# Minibinder variants against a Bacteroidota YdhG-like domain-containing protein

Target sequence: MSRQEIDNFYLNLSEPNRGCMLSLRSILSNCHPDITQEWKYRLPFFYLKGKMFCYLWMDKKTTHPYIGFTDGGQMEHPSLIQGDRKRMKILLIDPNNDIPLNLLKKVLNEALALRS

Starting binder, 65 residues: SEKDELRKLLKGMSTKEKREYIKKLYKALKKTGGGSAEFVEMLGFLLSLTPDEFKAFVKAIFEDQ

Structure prediction before any mutation:
């Protein structure tokens, strides 16, 4: 049930967001062996050892995909945007460009280190 | 369910009123240790969003069938 709902979220997206979001799903699912995919609040969430780690959505103004980091308030990478959020930060991904893998890996490693 | 009871309580409120109610509920549950862990986690997540994101999530969770 929830895996089918997760799959449908990605497959119902229009391009270029769909391809981008599927690539992000693969990267996030594989960044740590204890990551699990969860269907929460009608969005794809990623939990690390049973605790909310990050989620995928689209920015309302730009329609661009983004990764929301639950521990964002403890993260300092300059590409992360807090905005009006109290603890979360987001990483915006332009779906018309290649995913910036080196940047994303640095951000993910910072987030993972907070959970050590 | 806790979620269903909250849906009933929020009915008819503006987005701003819903956010204020959820904030008060969250603070009370954190102080008393009440509510299921999942429910408290949901409230905390909702309160960490921008106002525009909050409006969209609350609509998706509580108002859409």
């Amino acid at each position: 049930m929830s895996r089918q709902e997760i799959d449908n979220f990605y497959l119902n997206l229009s391009e270029p967001n769909r391809g981008c979001m599927l690539s992000l799903r693969s990267i996030l699912s594989n960044c740590h062996p204890d990551i699990t995919q969860e269907w929460k609040y009608r969005l794809p969430f990623f939990y690390l050892k049973g605790k909310m780690f990050c989620y995928l959505w689209m920015d309302k103004k730009t329609t661009h995909p983004y990764i929301g980091f639950t521990d964002g308030g403890q993260m300092e990478h300059p590409s992360l945007i807090q905005g009006d959020r109290k603890r979360m930060k987001i990483l915006l991904i332009d779906p018309n460009n290649d995913i910036p893998l080196n940047l994303l890996k640095k951000v993910l490693n910072e987030a993972l280190a907070l959970r050590s | 369910s806790e979620k269903d009871e909250l849906r009933k309580l929020l009915k008819g409120m503006s987005t701003k009123e819903k956010r204020e109610y959820i904030k008060k509920l969250y603070k009370a549950l954190k102080k008393t240790g009440g509510g299921s862990a999942e429910f408290v986690e949901m409230l905390g997540f909702l309160l960490s969003l921008t106002p525009d994101e909050f409006k969209a999530f609350v609509k998706a969770i509580f108002e859409d069938q």

The site on the YdhG-like protein combined strand residues, including Leu43, Phe45, Tyr47, Met52, Tyr55, Trp57 and Tyr66, with loop residues at Tyr41–Arg42 and Asp84–Met88. The binder met this surface with helix 3, helix 4 and the loop between them. All structures and binding outcomes here were computed from modelled complexes, not measured.

## Phe45→Val

For Phe45→Val, the model expected binding to fall below that of the starting design. On binder helix 3, the phenylalanine had nestled among target Tyr41, Phe45, Met52, Tyr55 and Met88. With valine, the binder could not be placed reliably, perhaps because so short a side chain left this hydrophobic patch unfilled. The starting design remained the running best.

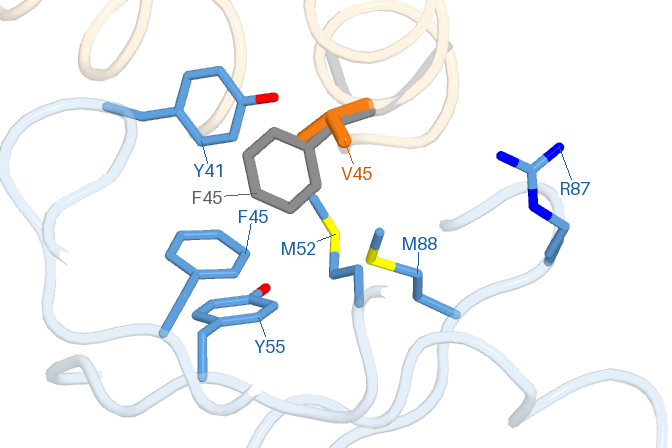
Binder Phe45→Val near target Tyr41, Phe45, Met52, Tyr55 and Met88, with the old side chain gray, the new one orange and target residues blue. These views use one predicted model apiece and draw its polar contacts as dashes; only those that persist from model to model count as bonds in the text.

## Phe57→Arg

The Phe57→Arg mutation was predicted to boost affinity for the target greatly. On binder helix 4, phenylalanine had rested against target Tyr41, Leu43 and Trp57. Arginine kept that packing and added a hydrogen bond to the backbone of target Tyr41, while binder Glu41 also gained a hydrogen bond to that tyrosine. Arginine probably suited the site because its long stem could pack while its tip donated a hydrogen bond. Arg57 was carried forward.

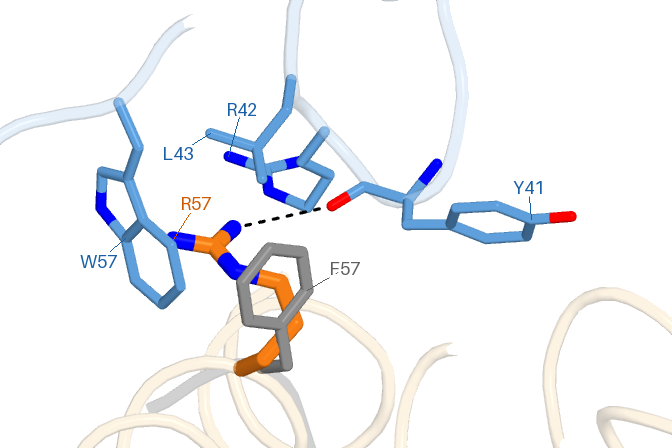
Binder Phe57→Arg with target Tyr41, Arg42, Leu43 and Trp57.

## Ser48→Asp

Judged against the running best, Ser48→Asp conferred improved binding in the model. Serine, late in binder helix 3, had touched only target Met88. Aspartate lay against target Lys86, Arg87 and Met88, hydrogen-bonded to their backbone and formed a salt bridge with Arg87. Fuller engagement of this loop was the likely benefit, and Asp48 joined the running best.

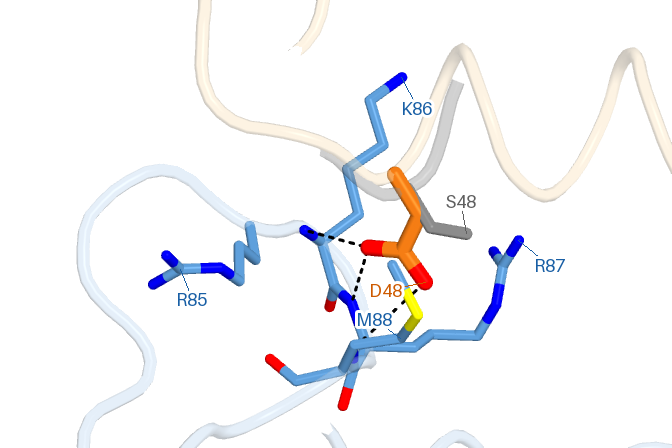
Binder Ser48→Asp beside target Arg85, Lys86, Arg87 and Met88.

## Gly44→Asp

Gly44→Asp seemed to leave predicted affinity about where it was. The glycine in binder helix 3 had made no consistent contact with the target. Aspartate formed a salt bridge with target Arg87, but binder Phe45 lost its contact with target Leu43. The gain and loss may have cancelled, or the charge pair may have been worth little. Gly44 was retained.

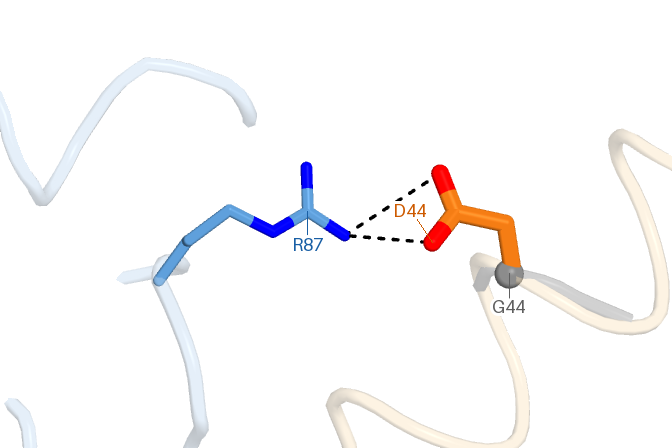
Binder Gly44→Asp with target Arg87.

## Thr50→Asp

The computed affinity conferred by Thr50→Asp trailed far behind that of the running best. Threonine, in the binder's connecting loop, had leaned on target Arg85. Aspartate hydrogen-bonded to the backbone of target Asp84 and Arg85 and formed a salt bridge with the latter, but also brought its negative charge close to Asp84. Binder Leu49, Glu53 and Ala56 all lost their packing against target Trp57. Repulsion and lost packing probably outweighed the new bonds, and Thr50 stayed.

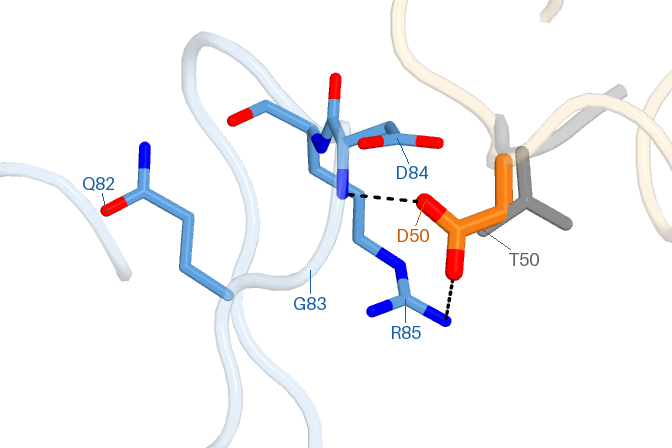
Binder Thr50→Asp near target Gln82, Gly83, Asp84 and Arg85.

## Met42→Tyr

For Met42→Tyr, the model expected binding to fall sharply. Either side chain at this position in binder helix 3 contacted target Tyr41. With tyrosine, however, the neighbouring binder Glu41 lost its hydrogen bonds to target Tyr41 and Tyr47, along with its packing against Tyr47. The rigid ring may have crowded that arrangement. The mutation was dropped.

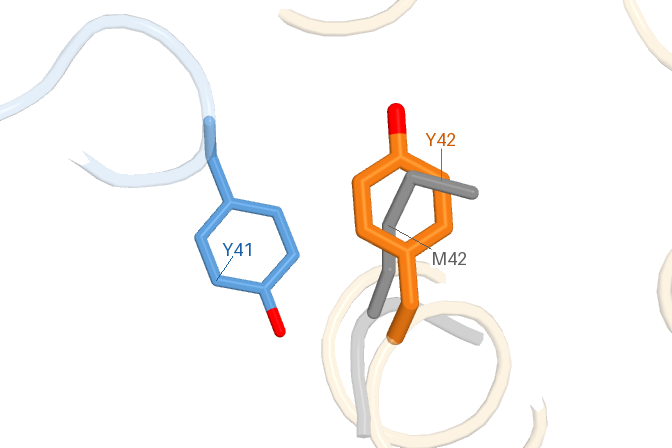
Binder Met42→Tyr beside target Tyr41.

## Met42→Leu

The Met42→Leu mutation compromised modelled affinity for the target. Like methionine, leucine touched target Tyr41, but binder Phe45 no longer met target Met52. Since both replacements disturbed nearby contacts, methionine's flexible, unbranched chain plausibly fitted the space better than a ring or a branched chain. Met42 was kept.

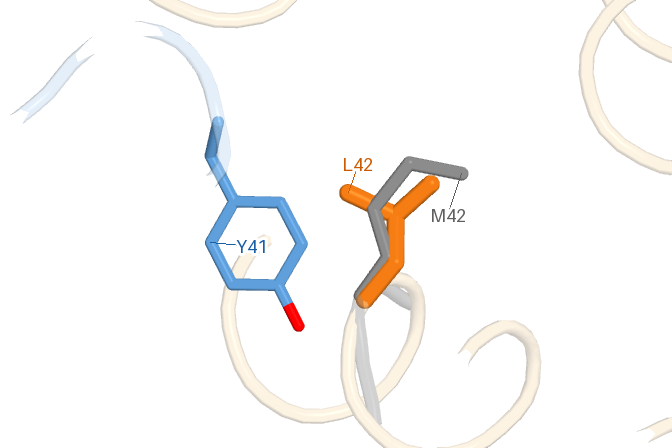
Binder Met42→Leu beside target Tyr41.

## Asp48→Trp

Judged against the running best, Asp48→Trp conferred improved predicted binding. Tryptophan gave up aspartate's salt bridge to target Arg87 and its side-chain hydrogen bonds to the loop. It still lay along target Lys86, Arg87 and Met88, and its own backbone hydrogen-bonded to that of Lys86. A broad ring covering the nonpolar parts of these residues was apparently worth more than the polar contacts it replaced. Trp48 was carried forward with Arg57.

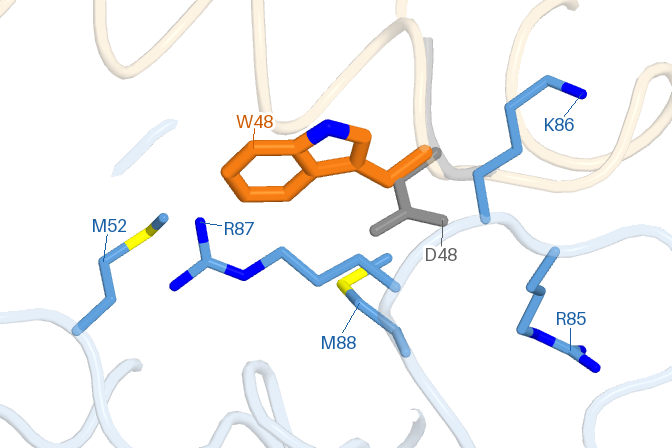
Binder Asp48→Trp with target Met52, Arg85, Lys86, Arg87 and Met88.

## Glu41→Trp

Glu41→Trp seemed to diminish computed affinity severely. From binder helix 3, glutamate had hydrogen-bonded to target Tyr41 and Tyr47 while packing against them and Met52. Tryptophan instead touched target Met52 and Arg87, and binder Trp48 lost contact with target Met88. The added bulk was probably a poor trade for a carboxylate able to accept hydrogen bonds from the tyrosines. Glu41 stayed.

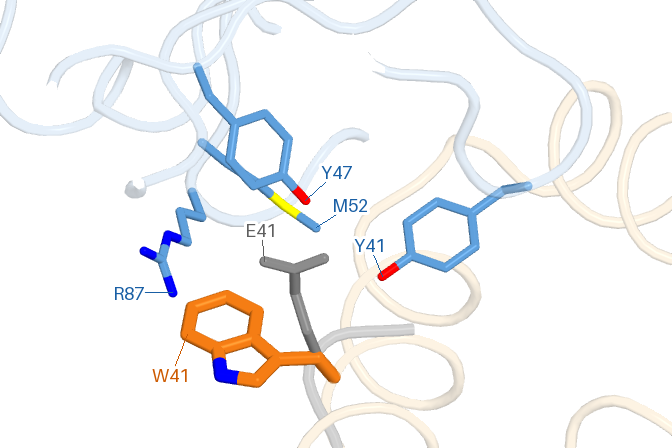
Binder Glu41→Trp among target Tyr41, Tyr47, Met52 and Arg87.

## Ile61→Met

The predicted affinity conferred by Ile61→Met roughly equalled that of the running best. On binder helix 4, methionine rested on target Tyr41 as isoleucine had, which suggested that either hydrophobic chain could serve. A backbone hydrogen bond between binder Ala60 and target Arg42 disappeared without evident cost. The running best kept Ile61.

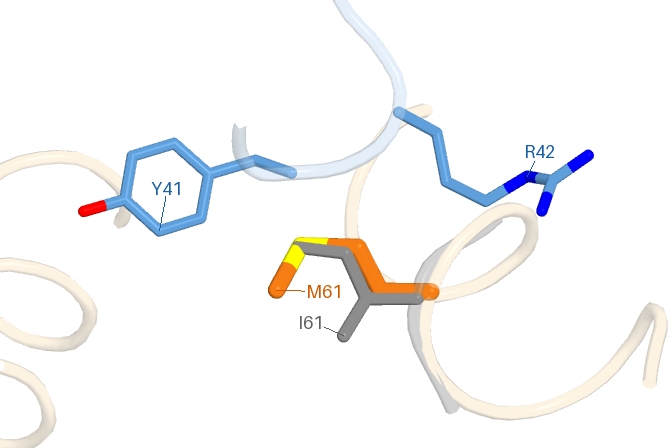
Binder Ile61→Met near target Tyr41 and Arg42.

## Phe45→Asn

For Phe45→Asn, the model expected binding to fall steeply. In the running best, the binder's phenylalanine contacted target Tyr41, Leu43, Phe45, Tyr55 and Met88. The asparagine variant gave no dependable binding geometry, so its contacts could not be read. A small polar amide was presumably an even poorer match for this nonpolar patch than valine. The phenylalanine was retained.

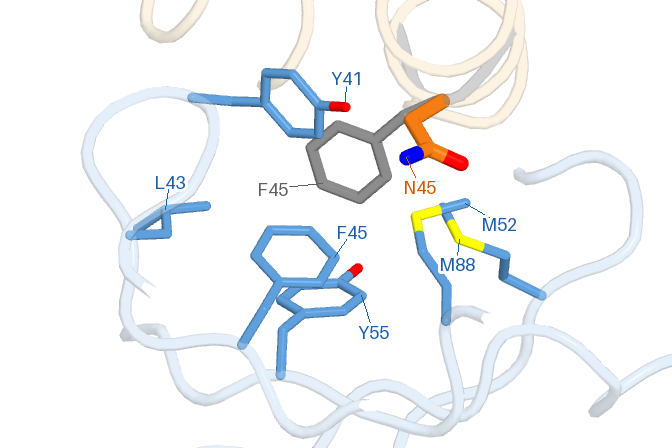
Binder Phe45→Asn, laid onto the earlier design's pose, with target Tyr41, Leu43, Phe45, Met52, Tyr55 and Met88.

## Arg57→Leu

The Arg57→Leu mutation was predicted to compromise affinity for the target. Leucine packed against target Tyr41, Leu43 and Trp57, much like the original phenylalanine, but could not reproduce arginine's hydrogen bond to the Tyr41 backbone. This supported the inference that the position rewarded a hydrogen-bond donor on top of packing. Binder Arg57 remained.

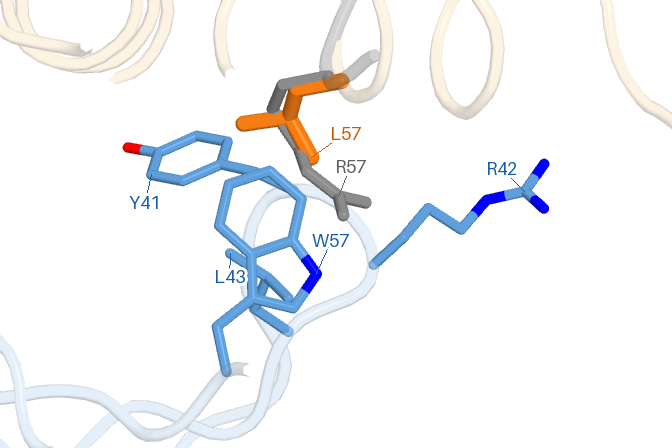
Binder Arg57→Leu with target Tyr41, Arg42, Leu43 and Trp57.

## Ile61→Tyr

Judged against the running best, Ile61→Tyr conferred no appreciable change in modelled binding. Tyrosine preserved isoleucine's contact with target Tyr41, although binder Glu41 lost its hydrogen bond to that residue. Binder position 61 thus appeared to tolerate branched, straight and aromatic side chains alike. The mutation was not adopted.

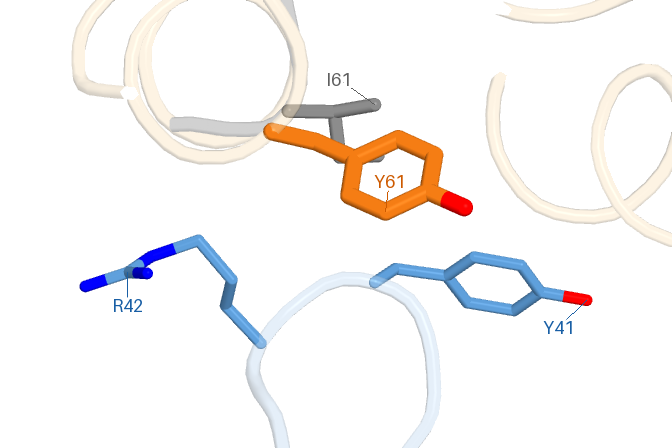
Binder Ile61→Tyr near target Tyr41 and Arg42.

## Glu41→Gly

In the model, Glu41→Gly seemed to diminish affinity greatly. Glycine only grazed target Tyr41 and Met52, and glutamate's hydrogen bonds to target Tyr41 and Tyr47 were gone, as was the backbone hydrogen bond between binder Ala60 and target Arg42. Glycine may also have loosened the helix, but the similar result with tryptophan pointed to the lost tyrosine contacts as a shared cause. Glu41 was kept.

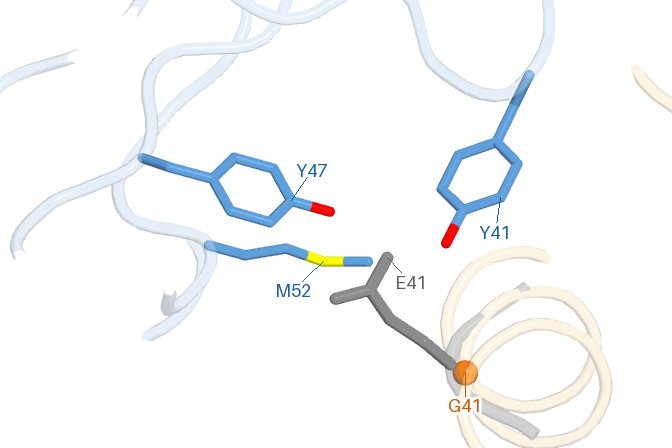
Binder Glu41→Gly among target Tyr41, Tyr47 and Met52.

## Arg57→Glu

The expected affinity conferred by Arg57→Glu trailed that of the running best by a wide margin. Glutamate still touched target Leu43 and Trp57 but lacked the hydrogen bond to the target Tyr41 backbone. Elsewhere, binder Trp48 lost its packing against target Lys86, while binder Glu53 picked up a contact with target Lys60. A negative charge near a backbone carbonyl could explain why glutamate cost more than leucine. Arg57 stayed.

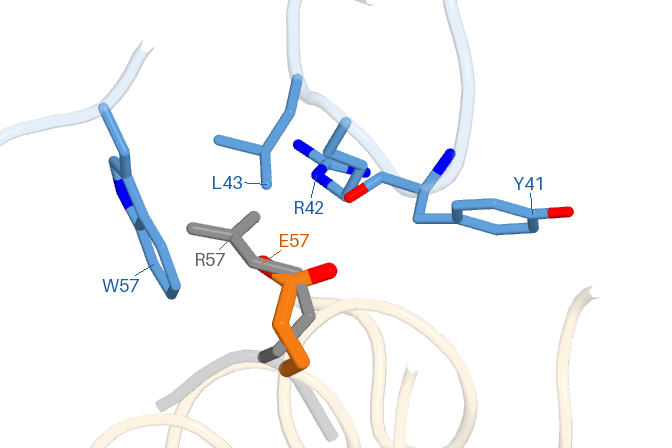
Binder Arg57→Glu with target Tyr41, Arg42, Leu43 and Trp57.

## Glu53→Asp

For Glu53→Asp, the model expected binding to fall. On binder helix 4, either acid packed against target Trp57, hydrogen-bonded to target Tyr66 and formed a salt bridge with target Arg85, so these contacts did not explain the result. Nearby, binder Leu49 lost contact with target Trp57, and binder Asp52 met target Lys60. The binder may have shifted to let the shorter side chain reach its partners. Glu53 was retained.

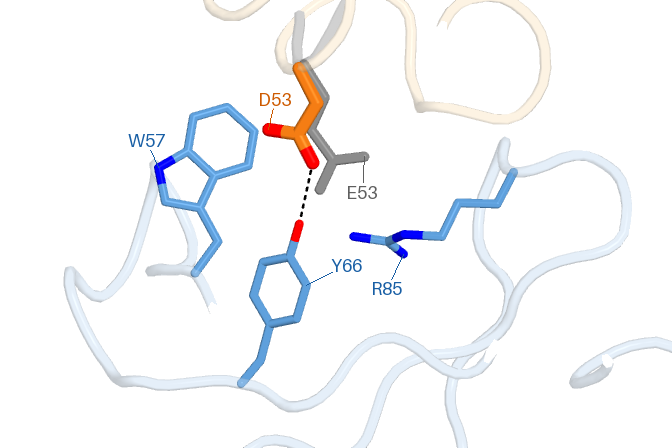
Binder Glu53→Asp beside target Trp57, Tyr66 and Arg85.

## Glu53→Leu

The Glu53→Leu mutation heavily compromised predicted affinity for the target. The model could not settle on how this variant bound. Leucine's side chain could supply neither glutamate's hydrogen bond to target Tyr66 nor its salt bridge with target Arg85, a likely reason for the larger penalty than with aspartate. The running best was unchanged.

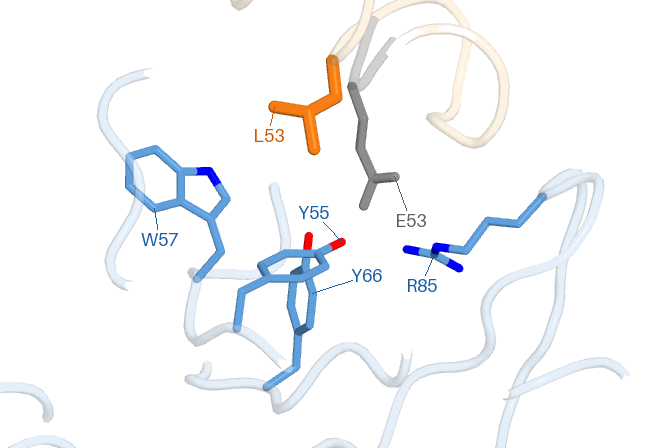
Binder Glu53→Leu with target Tyr55, Trp57, Tyr66 and Arg85.

## The final design: Ser48→Trp and Phe57→Arg

The best design overall differed from the start by Phe57→Arg and Ser48→Trp, the latter reached by way of aspartate. It was predicted to bind far better than the starting design, and its interface was modelled with confidence.

Final sequence: SEKDELRKLLKGMSTKEKREYIKKLYKALKKTGGGSAEFVEMLGFLLWLTPDEFKARVKAIFEDQ

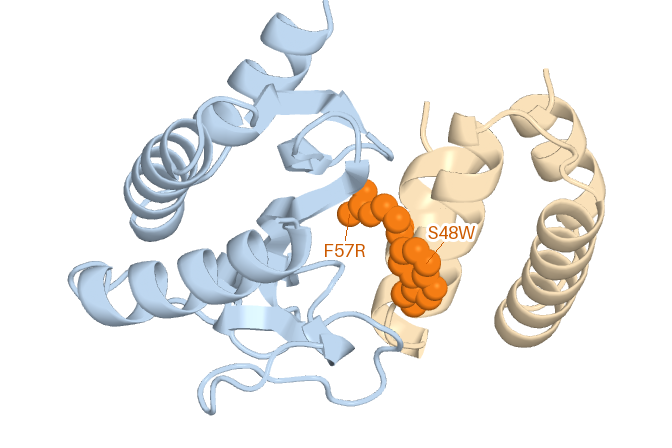
The whole final complex, with the target pale blue, the binder pale orange and the changed binder side chains, Trp48 and Arg57, as orange spheres.

## What the predictions favored against this target

On binder helix 3, the predictions favored a large hydrophobic ring, Phe45, in the patch formed by target Tyr41, Leu43, Phe45, Tyr55 and Met88. Around it they preferred binder Glu41 to hydrogen-bond with target Tyr41 and Tyr47, a flexible binder Met42 against target Tyr41, and a broad binder Trp48 across the target's Lys86–Met88 loop.

On binder helix 4, they favored long side chains that combined packing with a polar tip. Binder Arg57 lay on target Leu43 and Trp57 while reaching the Tyr41 backbone, and binder Glu53 lay on target Trp57 while reaching Tyr66 and Arg85. Binder positions 44 and 61 tolerated the few replacements tried.

The predictions argued against small side chains at binder position 45, loss of the acid at 41 or 53, a shorter acid at 53, and tyrosine or leucine at 42. They also disfavored a nonpolar or, especially, acidic residue at 57, and an acid in place of binder Thr50 beside target Asp84. An extra salt bridge did not reliably improve predicted binding, particularly when packing elsewhere was lost.